User: The target is an RNA-binding protein from Leptotrichiaceae, possibly a single domain of it.

Target sequence: MSKYLKTVSFWIDELIQDKDKYEIKEETQGKNLNIYVDVQKSCMGKIIGRNGNIITAIRNQINTISKKDKMNVKIIVKDI

Starting nanobody, numbered sequentially: QVQLQESGGGLVQAGGSLRLSCAASGNPVSNLEVGWYRQAPGKEREFVAGIYRRYFSYADSVKGRFTISRDNAKNTVYLQMNSLKPEDTAVYYCAAGEYSSGYQYWGQGTQVTVSS

The two are predicted to dock like this:
Amino acid sequence: MSKYLKTVSFWIDELIQDKDKYEIKEETQGKNLNIYVDVQKSCMGKIIGRNGNIITAIRNQINTISKKDKMNVKIIVKDI
Amino acid sequence: QVQLQESGGGLVQAGGSLRLSCAASGNPVSNLEVGWYRQAPGKEREFVAGIYRRYFSYADSVKGRFTISRDNAKNTVYLQMNSLKPEDTAVYYCAAGEYSSGYQYWGQGTQVTVSS
Repeated sequence: MSKYLKTVSFWIDELIQDKDKYEIKEETQGKNLNIYVDVQKSCMGKIIGRNGNIITAIRNQINTISKKDKMNVKIIVKDI
Repeated sequence: QVQLQESGGGLVQAGGSLRLSCAASGNPVSNLEVGWYRQAPGKEREFVAGIYRRYFSYADSVKGRFTISRDNAKNTVYLQMNSLKPEDTAVYYCAAGEYSSGYQYWGQGTQVTVSS
């Protein structure tokens, strides 16, 4: 699994204590990597944060790493 | 110390399906990152799919066709390969390790041959 998935999963694991309430999948396409975070609706706010500040922080950390690697990484959060 | 044994390889026609198995010993697969790699002749070994807990990783070339899964009671990880193509022909290797450390253990490989 990619270092990007490992970084995202570390954050989600800290934010959501019940591990059955989310699932994470990554798919690569050349220099593009999509990370899908499927989470129960009741937990969505824990990932997004107030005014999107938590998901923005996660994306900023990922973008710092991906820019160095010349990768395009997208994090897609969906309710299940 | 973890030992990995692949099985389920063989010859299959294009459009067909196979299920590969990776039986582990020495550590529960529930505690391991387990992945599948493949190597075609004259090519570098490439990542196919990986599983850790409820985290999944797929290469673009196999997304939508291959599914990785785990049976904790059998201490086994599976790769379900559907809609097989001649370009999927390779030796398939199971790999395992600690999630933070990457893959430390490797199986001997199983041959998958897809004919048209």

Expert: All structures and outcomes here are computed predictions, with no experimental check.

User: The first round is A to V at position 59, in the binder's CDR2, where alanine only grazes target T28. Is predicted binding increased, decreased or unchanged?

Expert: Increased, so V59 enters the running best. Valine also just grazes T28, while binder S57 loses contact with target M1 and binder D60 comes near the similarly charged target E27. These contacts don't explain the gain. Valine favors extended backbones, so it may steady the CDR2 stretch that pairs with the target's strand.

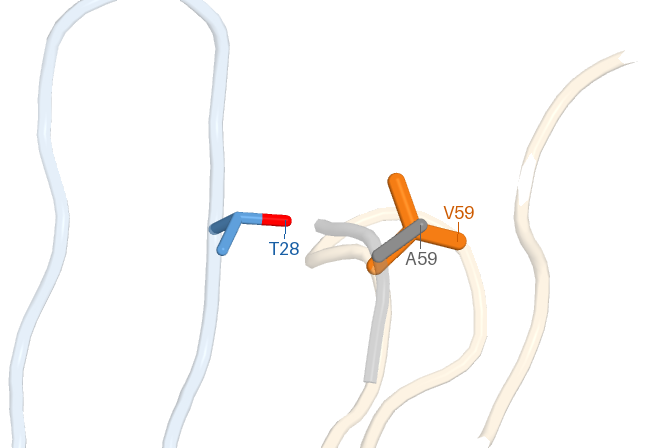
A to V at position 59 beside target T28, with the old side chain gray, the new one orange and target residues blue. The close-ups each come from a single predicted structure, whose polar contacts are dashed; only those that persist from model to model count as bonds in the text.

User: Would Y to L at position 103, in CDR3, hurt the modelled grip? The tyrosine lightly touches target M1.

Expert: No, predicted binding holds about steady, and Y103 stays. Leucine makes no lasting target contact, while binder S57 regains M1. The ring seems to contribute little here.

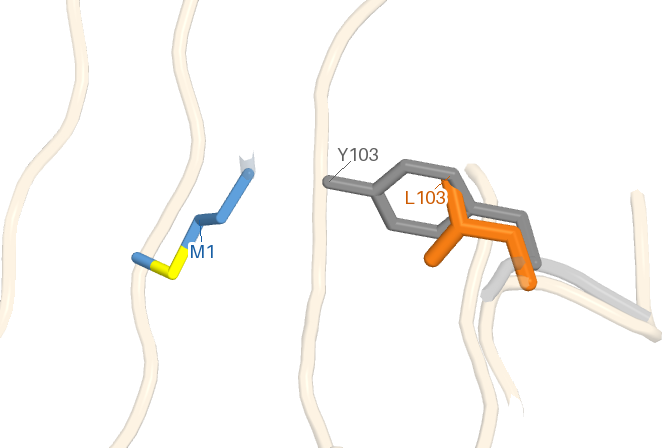
Y to L at position 103, with target M1.

User: Binder F56, in CDR2, rests against target E23 and K25 and forms backbone hydrogen bonds with I24 and E26. Would F to Y at position 56 be a step backward?

Expert: No, the prediction is more like standing still, so F56 remains. Tyrosine keeps all those contacts, and its hydroxyl apparently finds nothing useful to add.

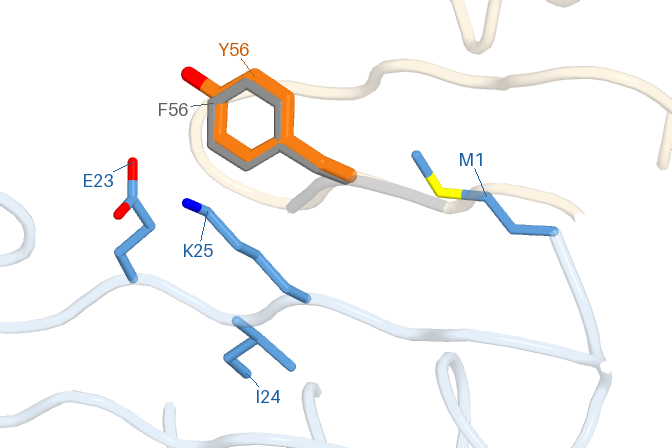
F to Y at position 56, with target M1, E23, I24 and K25.

User: Binder R53, in CDR2, forms a salt bridge with target D13 but also sits near the positive K19. Is R to N at position 53 an improvement or a regression?

Expert: A large predicted regression, so R53 stays. Asparagine only brushes K19, the D13 bridge disappears, and binder Y55 loses its hydrogen bond to target Y22. Reaching D13 with a positive charge is probably worth more than escaping repulsion from K19.

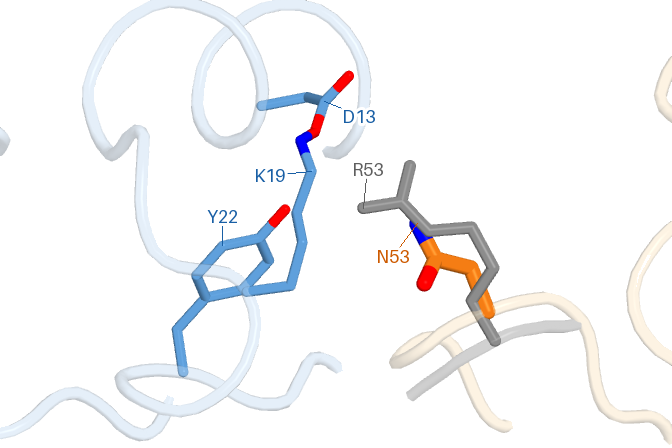
R to N at position 53, with target D13, K19 and Y22.

User: Binder S100, in CDR3, makes marginal contact with target K6. Does S to W at position 100 retain, exceed or fall short of the running best's binding?

Expert: It exceeds it in the prediction, and W100 is carried forward. Tryptophan lies against K6 and F10 on the target's helix, while binder Y55 gains target L5 and binder S57 touches M1 again. The broad ring likely covers nonpolar surface that serine cannot reach, including the hydrocarbon part of the lysine.

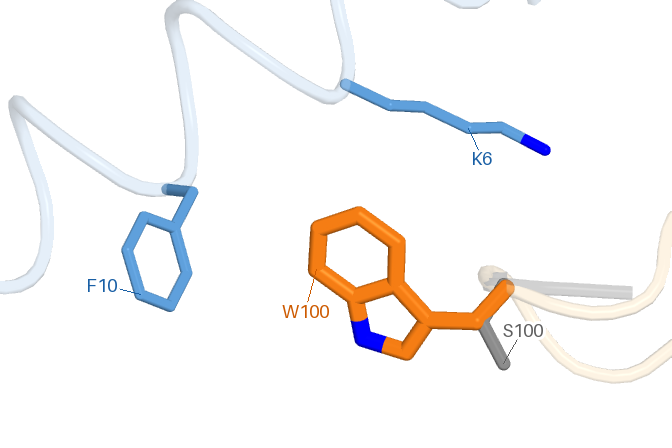
S to W at position 100, with target K6 and F10.

User: Binder S57, in CDR2, touches target M1 and E26 and hydrogen-bonds to E26. How would you classify the effect of S to K at position 57 on binding?

Expert: Predicted binding is greatly decreased, and S57 stays. Lysine keeps both neighbors and forms a salt bridge with E26, but the binder shifts. Its Y52, R54 and Y55 pick up target K6, K19 and D13, respectively, while R54 loses its hold on target Y22 and E23. The longer side chain probably doesn't fit the original arrangement, and the new contacts fail to compensate.

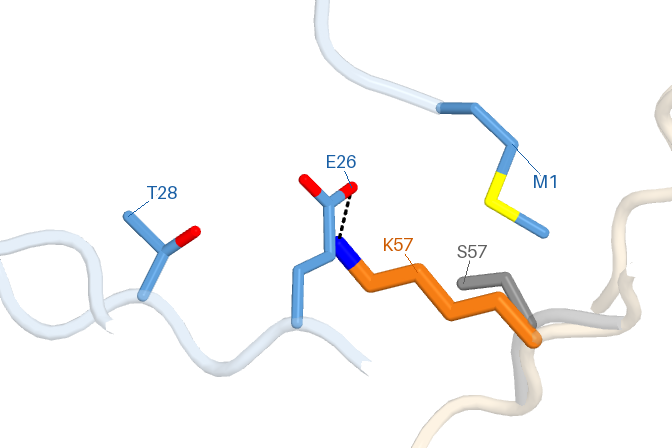
S to K at position 57, with the old binder laid onto the new pose and target M1, E26 and T28 drawn.

User: With W100 present, would F to Y at position 56 hurt the grip? Phenylalanine still meets target E23 and K25, with backbone bonds to I24 and E26.

Expert: No, binding is expected to stay about level, and F56 is kept. Tyrosine preserves the backbone bonds, though this time it no longer rests against E23 or K25. Those side-chain contacts may be dispensable.

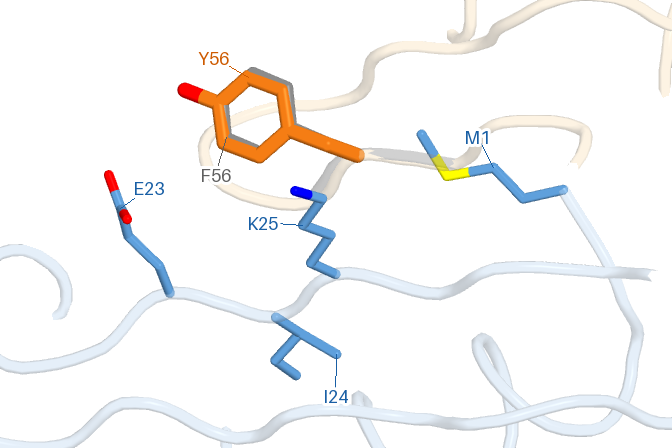
F to Y at position 56 in the W100 design, with target M1, E23, I24 and K25.

User: Would F to L at position 56, starting from those same phenylalanine contacts, be a step backward?

Expert: Yes, predicted binding worsens sharply, so F56 stays. Leucine keeps the backbone bonds and K25 but loses E23. Tyrosine loses E23 without penalty, so the contacts don't explain this. A flat aromatic ring may support the paired strands in a way leucine cannot.

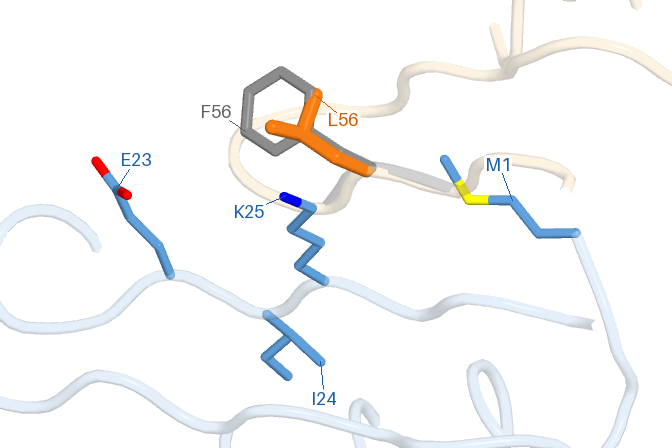
F to L at position 56, with target M1, E23, I24 and K25.

User: Binder Y99, in CDR3, lies against target K6, bonds to it through the backbone, and hydrogen-bonds to S9. Is Y to F at position 99 an improvement or a regression?

Expert: A regression in the model, so Y99 remains. Phenylalanine keeps both K6 interactions and adds target L5, but has no hydroxyl to bond with S9. That bond appears to outweigh the extra nonpolar contact.

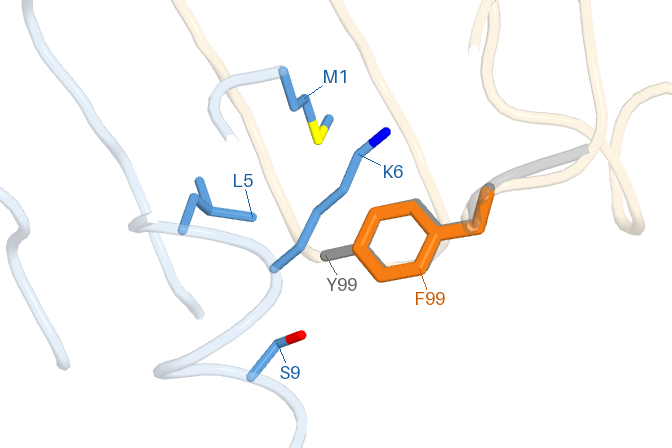
Y to F at position 99, with target M1, L5, K6 and S9.

User: Binder Y58, in CDR2, sits against target K25 and pairs its backbone with E26 and T28. Does Y to W at position 58 retain, exceed or fall short of the running best's binding?

Expert: It is predicted to exceed it, and W58 joins the running best. Tryptophan keeps those interactions and also touches and hydrogen-bonds to target E27. Binder F56 lets go of target E23, and binder S57 of M1. The larger ring, with its NH donor, probably suits the neighboring lysine and glutamate.

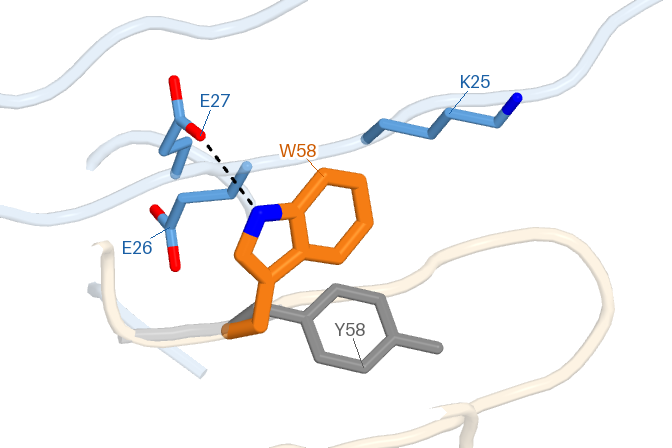
Y to W at position 58, with target K25, E26 and E27.

User: Binder R54, in CDR2, lies against target E23 in a salt bridge, hydrogen-bonds to the Y22 backbone and pairs its own backbone with I24. Does R to Y at position 54 leave binding increased, decreased or unchanged?

Expert: Greatly decreased, by prediction, so R54 stays. Tyrosine touches target K19 and E23 and keeps the I24 pairing, but loses the salt bridge and the Y22 bond. A neutral ring seems a poor substitute for arginine's charge and hydrogen-bond donors.

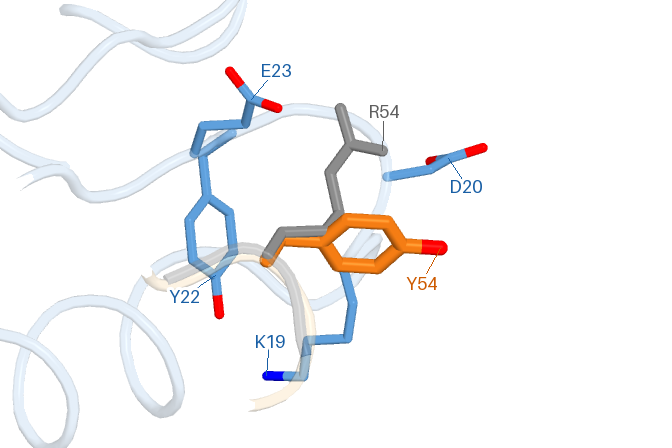
R to Y at position 54, with target K19, D20, Y22 and E23.

User: Binder V59 only skims target T28. Would going back, with V to A at position 59, hurt the grip?

Expert: Yes, it would weaken predicted binding considerably, so V59 stays. Alanine skims T28 too, but binder W58 no longer rests against target E27, and binder Y103 loses a hydrogen bond to the M1 backbone. This fits an indirect role for valine in positioning its neighbors.

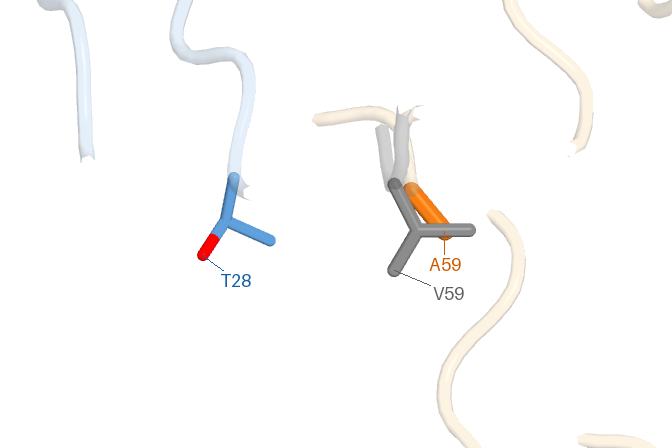
V to A at position 59, with target T28.

User: Would R to H at position 54 be a step backward? Arginine still holds target E23, the Y22 backbone and I24.

Expert: Yes, modelled binding worsens, though less than with tyrosine, and R54 is kept. Histidine touches target K19 and Y22, hydrogen-bonds to Y22 and keeps the I24 pairing, while binder Y55 no longer lies against Y22. Both replacements lose the E23 salt bridge, the likely shared cost, and histidine's bond to Y22 may soften it.

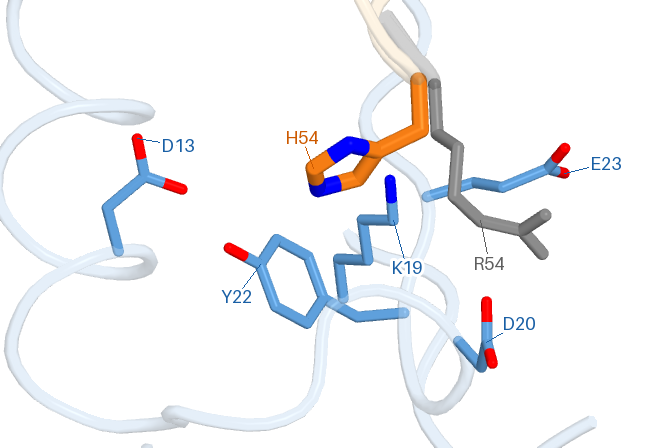
R to H at position 54, with target D13, K19, D20, Y22 and E23.

User: Binder E33, in CDR1, touches target M1, hydrogen-bonds to its backbone and forms a salt bridge with K6. Is E to Y at position 33 an improvement or a regression?

Expert: A severe predicted regression, so E33 stays. The variant cannot be placed reliably on the target, leaving no contacts to interpret. Glutamate plausibly anchors both K6 and the start of the target chain, which a bulky neutral ring would struggle to do.

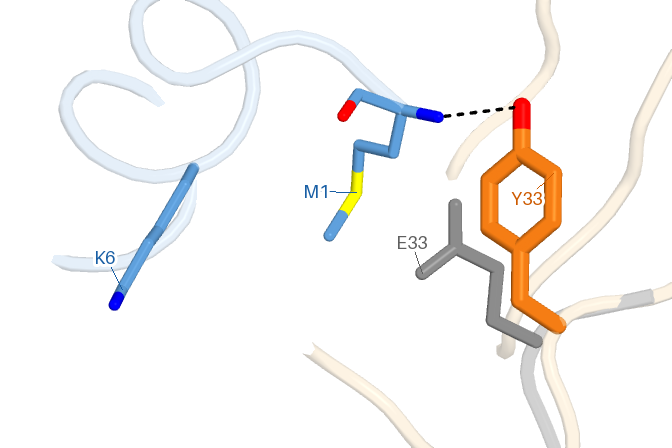
E to Y at position 33, with target M1 and K6.

User: From the same glutamate contacts with target M1 and K6, does E to W at position 33 retain, exceed or fall short of the running best's binding?

Expert: It falls far short in the prediction, and E33 remains. Again the binder's placement is uncertain. Both rings remove the charge and add bulk, so either effect could be responsible.

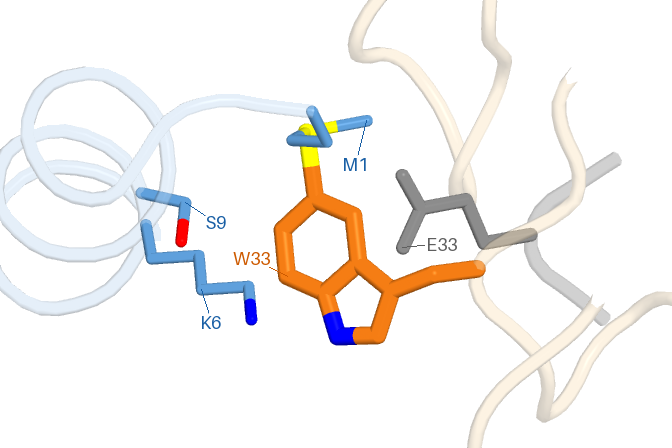
E to W at position 33, with target M1, K6 and S9.

User: Binder Y52, in CDR2, rests against target M1. How would you classify the effect of Y to N at position 52 on binding?

Expert: Expected binding is greatly decreased, so Y52 stays. No trustworthy arrangement of the complex emerges. The ring may form a wall around the methionine that small, polar asparagine cannot provide, or it may support the loop itself.

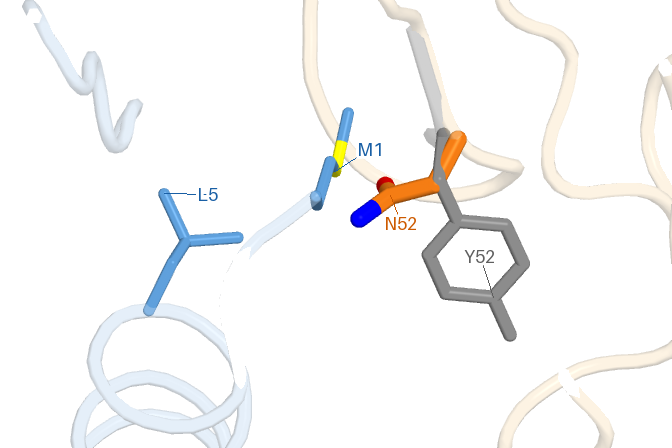
Y to N at position 52, with the variant laid onto the earlier design's pose and target M1 and L5 drawn.

User: Binder G50, in CDR2, has only faint contact with target M1. Would G to N at position 50 hurt the grip?

Expert: Yes, it would weaken predicted binding, and G50 is kept. Asparagine presses against M1 and binder D60 gains contact with target E27, but binder Y103 loses its bond to the M1 backbone. Glycine probably leaves room that the methionine needs.

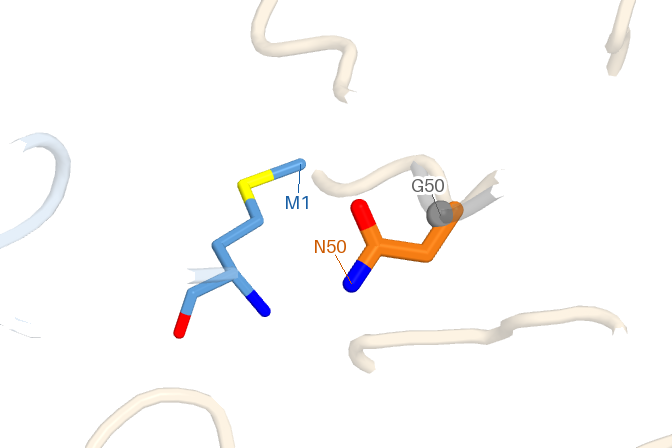
G to N at position 50, with target M1.

User: Would Y to H at position 99 be a step backward? The tyrosine still engages target K6 and S9.

Expert: Yes, computed binding worsens greatly, so Y99 stays. Histidine keeps no consistent target contact, and binder E33 loses its salt bridge to K6. Binder R54 gains a bond to the target's K19 backbone and binder S57 regains M1, without making up the loss. Phenylalanine's milder penalty suggests that the larger, less polar ring holds K6 while tyrosine's hydroxyl adds S9.

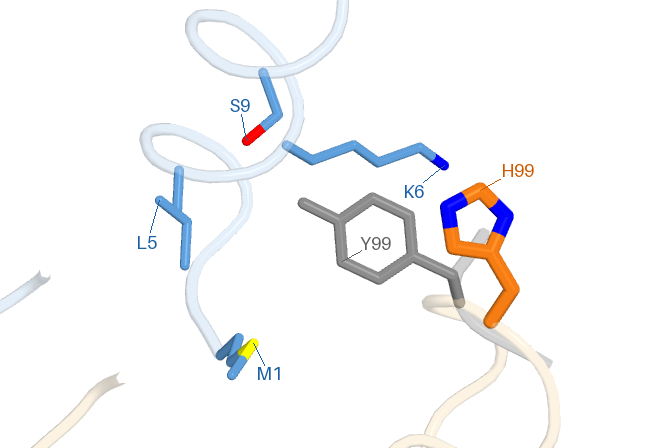
Y to H at position 99, with target M1, L5, K6 and S9.

User: Which design is best overall?

Expert: The one combining A to V at position 59, S to W at position 100 and Y to W at position 58. It is predicted to bind far better than the start, and its modelled interface is confident.

Final sequence: QVQLQESGGGLVQAGGSLRLSCAASGNPVSNLEVGWYRQAPGKEREFVAGIYRRYFSWVDSVKGRFTISRDNAKNTVYLQMNSLKPEDTAVYYCAAGEYWSGYQYWGQGTQVTVSS

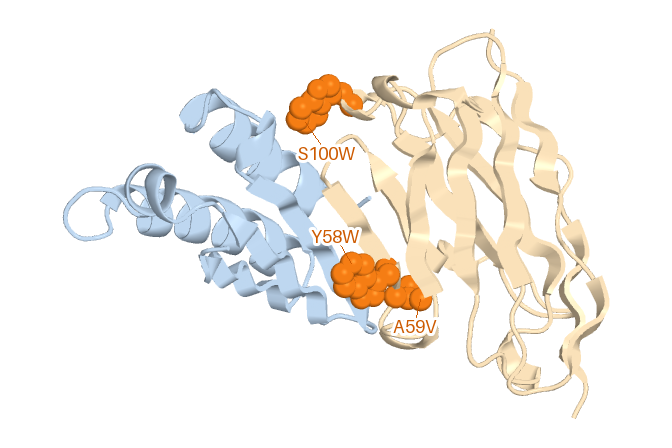
The whole final complex, with the target pale blue, the binder pale orange and side chains that differ from the start as orange spheres.

User: What does this target want from a binder?

Expert: The predictions favor a CDR2 that pairs its backbone with the target's strand at I24, E26 and T28. Along that stretch, they prefer an aromatic ring at binder position 56, small serine at 57, tryptophan at 58 to span target K25 and E27, and valine at 59.

They also favor opposite charges matched to the target, with binder R53 facing D13, R54 facing E23 and E33 facing K6. Target M1 is best accommodated by binder E33 and Y52, with G50 leaving space. Against the target's helix, tyrosine at 99 reaches K6 and S9, and tryptophan at 100 covers K6 and F10. Binder Y55 touches both helix and strand, though no replacement tests it, and position 103 tolerates leucine.

The predictions argue against neutralizing those charged anchors, giving up the rings at 52 and 56 or the hydroxyl at 99, and crowding positions 50 and 57, even for an extra contact or salt bridge.